Engineer: How does an antibody grip a mostly loop-built site that mixes an exposed aromatic ring with both positive and negative charges? The target is a DUF2141 domain-containing protein from Inhella.

Target: MTARTFPRTTATLALALALGALGVSSAQAARLELTVQGLQQAQGQLMLAVYDQPALWLRGKPLTAARIAVSATGAVTHVFEDLPEDAEIAVSAFHDTNGNGRLDSNAMGMPVEPYGFSQDAVGQFGPPKFEAARLKLIGTVKATLTLN

Starting Fv: VH: EVQLQESGPSLVKPSQTLSLTCSVTGDSISDDDWSWIRKFPGNKLEYMGYINDGGDTYYHPSLKSRISITRDTSKNQYYLQLNSVTTEDTATYYCASEDYFVWGAGTTVTVSS VL: DIVLTQSPATLSVTPGDSVSLSCRASQSVKMNLHWYQQKSHESPRLLIKYIDKRHSGIPSRFSGSGSGTDFTLSINSVETEDFGMYFCQQARSAPATFGGGTKLEIK

Here is the predicted structure of the unmutated complex.
Amino acid sequence: MTARTFPRTTATLALALALGALGVSSAQAARLELTVQGLQQAQGQLMLAVYDQPALWLRGKPLTAARIAVSATGAVTHVFEDLPEDAEIAVSAFHDTNGNGRLDSNAMGMPVEPYGFSQDAVGQFGPPKFEAARLKLIGTVKATLTLN
Amino acid sequence: EVQLQESGPSLVKPSQTLSLTCSVTGDSISDDDWSWIRKFPGNKLEYMGYINDGGDTYYHPSLKSRISITRDTSKNQYYLQLNSVTTEDTATYYCASEDYFVWGAGTTVTVSS
Amino acid sequence: DIVLTQSPATLSVTPGDSVSLSCRASQSVKMNLHWYQQKSHESPRLLIKYIDKRHSGIPSRFSGSGSGTDFTLSINSVETEDFGMYFCQQARSAPATFGGGTKLEIK
């Protein structure tokens, strides 16, 4: 029976080549051009995080992140390259004005540093859900969020 | 599986306080946000308020002066108090989980003299 | 308060028909639009959350679409168990508000 296991290498090699071609197709990268508005201080750093898993949203490891020195007030545009095509993602942003690398909050759990989410998402009490902030990545996506 | 059940009086006189209990099974009320919603005759739904996992509350502005939502984590229950009721408070009252989107069966309260 | 306007108020159909129910918001609710079904003598059941995310256990004939202020619940090939009331809800701006409902009834 081992001779009928499909190591019939010829057929397996053909399938492997087809899988390789499909892998190249699925590697089409999406791009997010994110504009963050509402920078009130020309100091510290802008902390960006892109999440692709709802279960990890704001609690776990993001898909990718960026730390951008803030040298002017107003707006900053950052581009995330090589994101998964057709993925649903959500973005968090905060302006780490004191440089401690974390989002400081008051006793009510409300952030005291400027922050924002994709879709300008808001929660009723606490941060918004991933689904409220989601973006669909098809080709190049341009998004804006405003810090509060 | 999270389940919610409302209990309380079906008839309340005007000017009295309406008191309802929501009994929760399948999860701890310390781990979610819990709301009260009512449905008036004529199918109008009103979101009344909620209590979060830390015990903080939100109330609909039109009810803020006479509503109270509280909890007892040892009984896994949370409560609605609505003071100074009128016939306009006649409705079916639902408790609900915010994270699971699960509603209780509802309890109909009539305010009538 | 954000007002949600549902149309039509009543929709009479034969099982097997495909239908669309409209919900319009007085201002943008972004992604925070949910759809509920309520049958007679039952509590509301979540169908669709966040515009187009089917809740667990909801048949694939239910779908949601739209953005910003204009939203649609679609039922592909209505079944006899689908008759009842349908409500949209926004949770973008406090207080959360509901639409007036669409009654789906047998022709």

Analyst: It has to cover the nonpolar surface while accommodating the charges. Every structure and outcome here is computed, and none is measured. H: and L: mark the heavy and light chains, unprefixed residues belong to the target, and numbering is sequential along each chain.

Initially, CDR-H2 lies against Gln124 and Phe125, while the light chain covers Gln119, Glu131, Ala132 and Arg134. Salt bridges include H:Asp99 to Lys129 and L:Asp52 to Arg134.

Engineer: What about H:Y50L+H:D56E? H:Tyr50 rests on Gln124 and Phe125, and H:Asp56 has no stable contact.

Analyst: The pair ranks higher and becomes the running best. H:Leu50 and H:Glu56 both meet Phe125, and H:Tyr58 now reaches Gln124 and Phe125. The ring seems better enclosed, though neither substitution can take the credit alone.

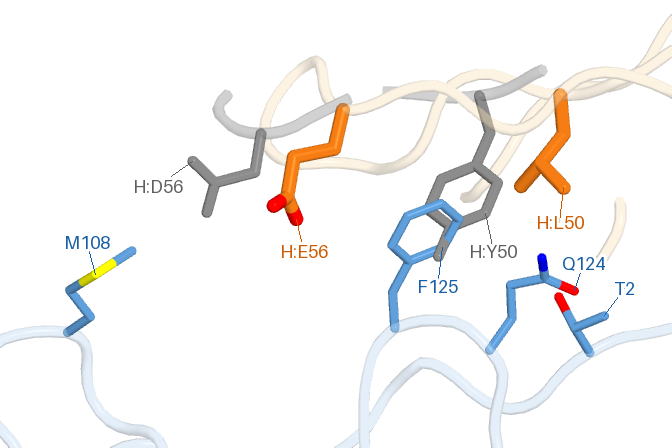
H:Y50L+H:D56E near Gln124 and Phe125, with old side chains gray, new ones orange and target residues blue. Dashes in these pictures mark polar contacts in a single prediction; the description keeps to bonds found in a majority of the models.

Engineer: And H:D32E+H:D33S? Neither CDR-H1 aspartate touches the target consistently.

Analyst: Predicted binding is far weaker, and no reliable pose emerges. The contacts don't explain it; perhaps these residues support the loop's shape.

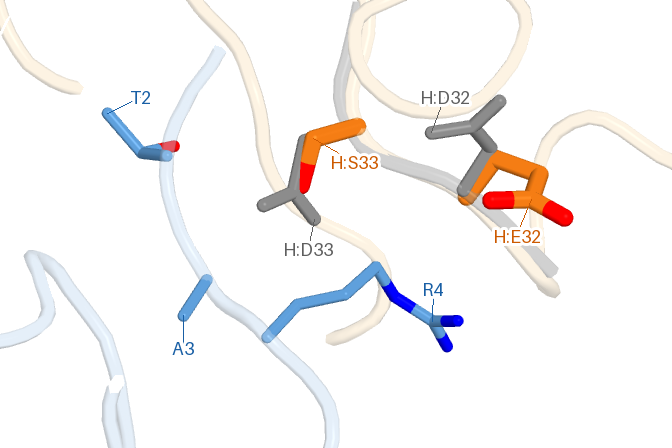
H:D32E+H:D33S overlaid on the earlier pose, near Thr2, Ala3 and Arg4.

Engineer: H:Y58F removes the hydroxyl from a ring touching Gln124 and Phe125. What happens?

Analyst: The ranking is essentially unchanged, so the tyrosine stays. H:Phe58 keeps Phe125 but loses Gln124, suggesting that the hydroxyl contributes little.

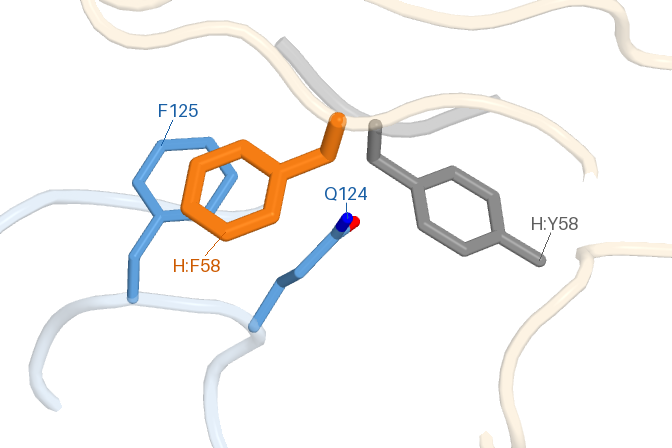
H:Y58F beside Gln124 and Phe125.

Engineer: In CDR-L2, L:Lys53 forms a salt bridge with Glu88 and lies against the similarly charged Arg134. How does L:K53L fare?

Analyst: It is computed to be favorable and joins the running best. L:Leu53 nestles against Glu131 and Arg134, while the Glu88 bridge and a hydrogen bond from L:Tyr50 to the Arg134 backbone disappear. Relieving repulsion and adding nonpolar contact probably outweigh those losses.

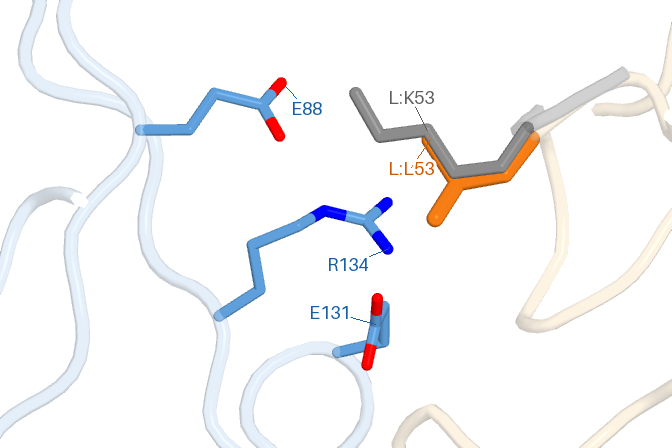
L:K53L among Glu88, Glu131 and Arg134.

Engineer: L:Met31, in CDR-L1, contacts Gln119, Ala132 and Arg134. What does L:M31I do?

Analyst: It ranks far lower, leaving the binding mode uncertain. Isoleucine is also hydrophobic, but it branches right beside the backbone, which may crowd this spot.

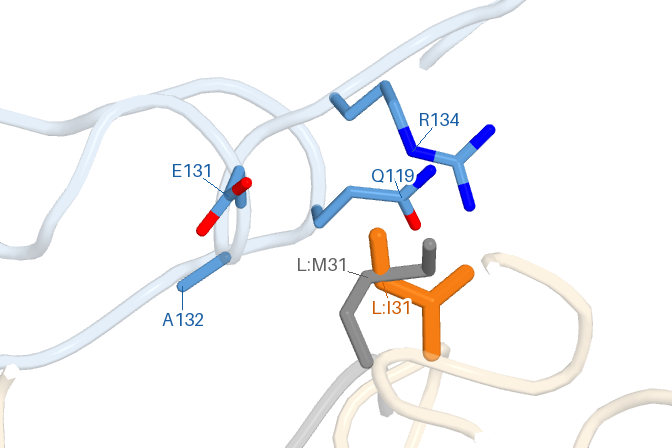
L:M31I with Gln119, Ala132 and Arg134.

Engineer: Take L:Y50H+L:A94H. L:Tyr50 covers Glu131 and Ala132, and L:Ala94 just grazes Gln124.

Analyst: Together they are predicted to be very harmful, with no dependable placement on the target. A smaller, more polar ring at L:50 could cover less surface, or added bulk at L:94 could interfere. This variant can't separate the two.

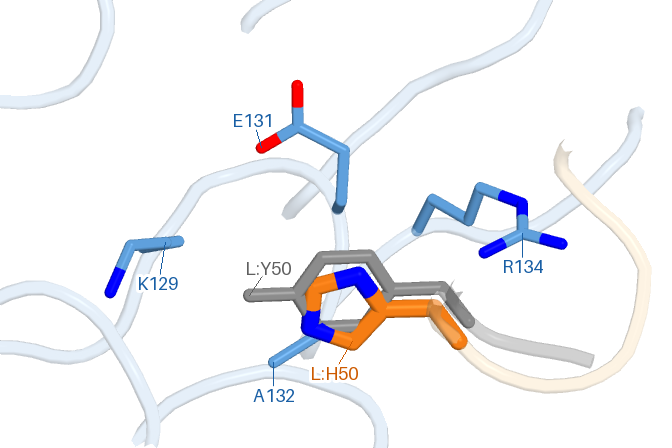
L:Y50H near Lys129, Glu131, Ala132 and Arg134.

Engineer: What about L:Y50A alone, at that same contact with Glu131 and Ala132?

Analyst: Predicted binding becomes much weaker, and the pose is unresolved. A methyl group presumably cannot replace the broad face of the tyrosine ring.

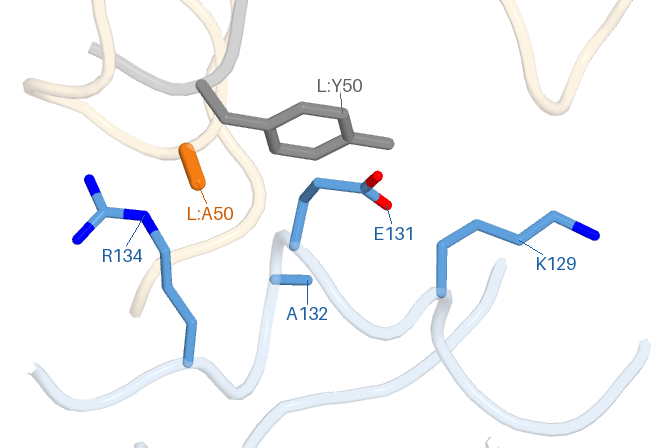
L:Y50A facing Glu131, Ala132 and Arg134.

Engineer: How about H:N52D+L:L53K? H:Asn52 only brushes Phe125 at this point, and L:Leu53 sits against Glu131 and Arg134.

Analyst: That combination is computed to be strongly unfavorable and gives no trustworthy pose. It restores a positive charge beside Arg134 and puts a negative one near a hydrophobic ring. Earlier designs hold a pose with the lysine, which casts suspicion on the aspartate, but its effect isn't isolated.

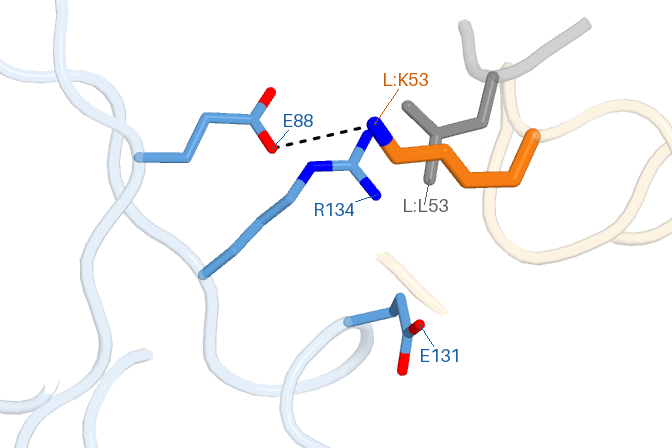
L:L53K near Glu88, Glu131 and Arg134.

Engineer: And L:M31W, where methionine meets Gln119, Ala132 and Arg134?

Analyst: Tryptophan ranks much lower, without a convincing complex. Its rigid double ring is probably too large for the space.

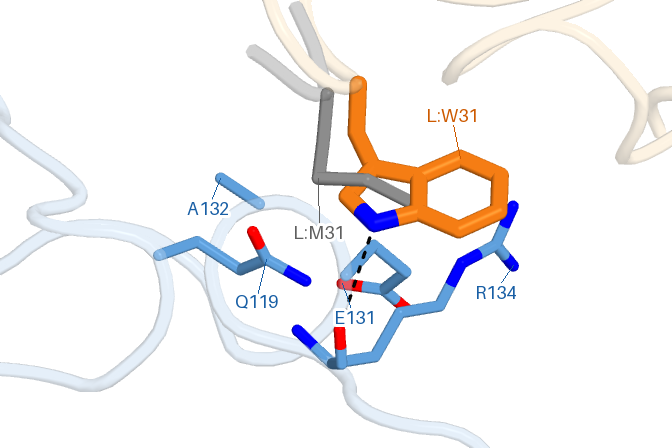
L:M31W beside Gln119, Ala132 and Arg134.

Engineer: What comes of H:T57F+L:M31L? H:Thr57 has marginal contact with Phe125, and L:Met31 has those same three partners.

Analyst: Predicted binding is stronger, and both enter the running best. The pose shifts: L:Tyr50 regains its hydrogen bond to the Arg134 backbone, and H:Tyr58 loses Phe125. L:Leu31 keeps all three partners, while H:Phe57 only skims Phe125. Leucine branches farther out than isoleucine and may fit more neatly, but this pair alone can't assign the gain.

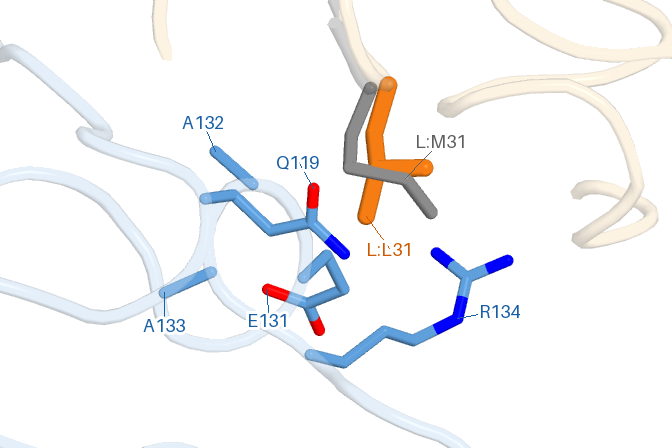
L:M31L among Gln119, Ala132 and Arg134.

Engineer: With L:Leu31 against Gln119, Ala132 and Arg134, what does L:L31Y do?

Analyst: It is predicted to be severely harmful, and the pose becomes unreliable. As with tryptophan, an aromatic ring seems to overfill the space.

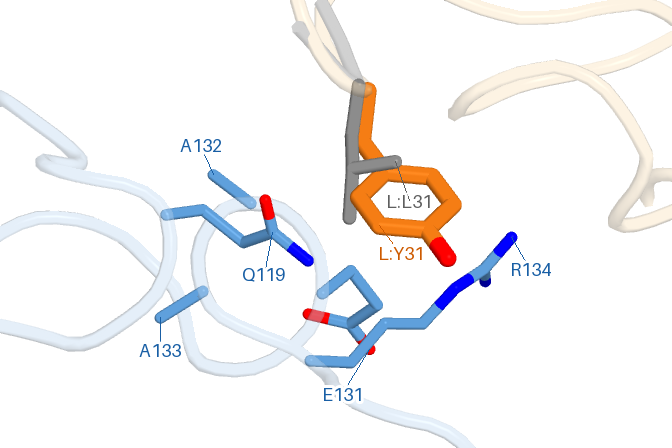
L:L31Y near Gln119, Ala132 and Arg134.

Engineer: L:Tyr50 now covers Glu131 and Ala132 and bonds to the Arg134 backbone. How does L:Y50Q compare?

Analyst: It ranks far below the running best, with no credible docking. Glutamine can form hydrogen bonds but likely lacks the necessary flat surface and reach, a reading that also fits alanine and histidine.

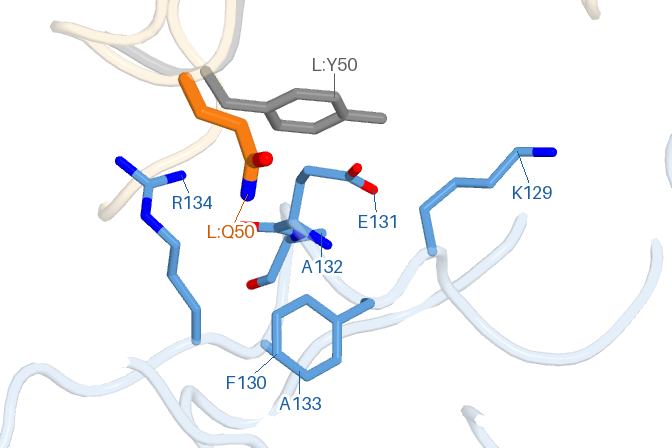
L:Y50Q overlaid on the earlier pose, beside Glu131, Ala132 and Arg134.

Engineer: In the current pose, H:Asn52 presses against Phe125. What about H:N52G?

Analyst: Glycine is predicted to be helpful and is carried forward. It hardly touches Phe125, so added contact doesn't explain the gain. Removing a polar side chain may give the ring room or let the loop relax.

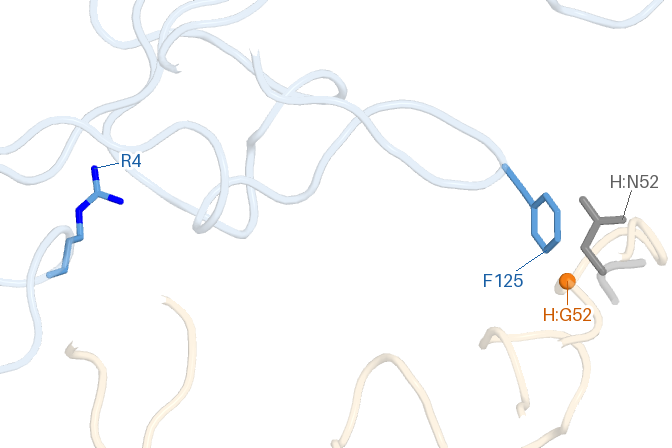
H:N52G near Arg4 and Phe125.

Engineer: And H:F57T, reverting a residue that only skims Phe125?

Analyst: It ranks about level, so the running best keeps phenylalanine. H:Thr57 touches Phe125 just as lightly, H:Tyr58 picks up Gln124, and H:Asp33 loses a contact with Phe125. This suggests that L:M31L supplies the earlier pair's gain, although the background now includes H:Gly52.

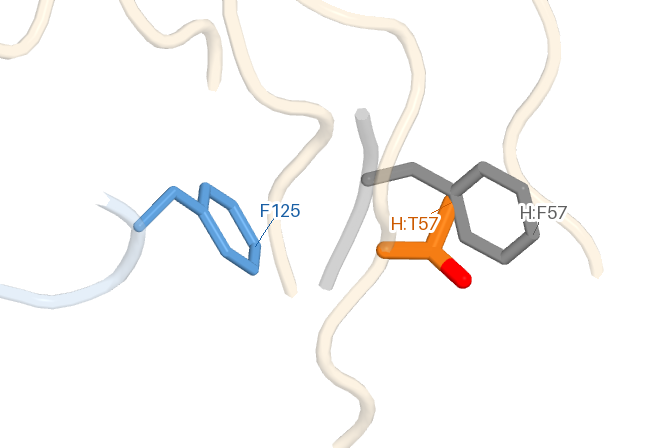
H:F57T beside Phe125.

Engineer: Which design is best overall?

Analyst: The one carrying H:Y50L+H:N52G+H:D56E+H:T57F+L:M31L+L:K53L. It ranks far higher than the start, and its interface is predicted with confidence.

Final Fv: VH: EVQLQESGPSLVKPSQTLSLTCSVTGDSISDDDWSWIRKFPGNKLEYMGLIGDGGEFYYHPSLKSRISITRDTSKNQYYLQLNSVTTEDTATYYCASEDYFVWGAGTTVTVSS VL: DIVLTQSPATLSVTPGDSVSLSCRASQSVKLNLHWYQQKSHESPRLLIKYIDLRHSGIPSRFSGSGSGTDFTLSINSVETEDFGMYFCQQARSAPATFGGGTKLEIK

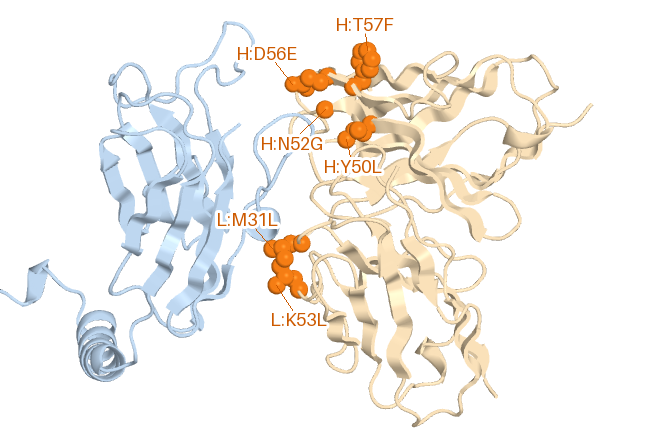
The whole final complex, with the target pale blue, the binder pale orange and side chains that differ from the start as orange spheres.

Engineer: So what does this target want from a binder?

Analyst: The predictions favor close packing at two patches. Phe125 is surrounded by H:Asp33, H:Leu50, H:Glu56 and an aromatic ring at H:58, with glycine preferred over asparagine at H:52. H:57 accepts threonine or phenylalanine.

Around Gln119, Glu131, Ala132 and Arg134, they favor tyrosine at L:50, leucine over lysine at L:53, and leucine, or probably less well methionine, at L:31. Polar contacts complete the modelled interface, though no variant tests them: H:Asp99 with Lys129, L:Asp52 with Arg134, and L:Arg92 with the backbone of Gln119 and Asp120.

They disfavor isoleucine or large rings at L:31, smaller replacements for L:Tyr50, a positive charge beside Arg134, and the paired substitution of the CDR-H1 aspartates.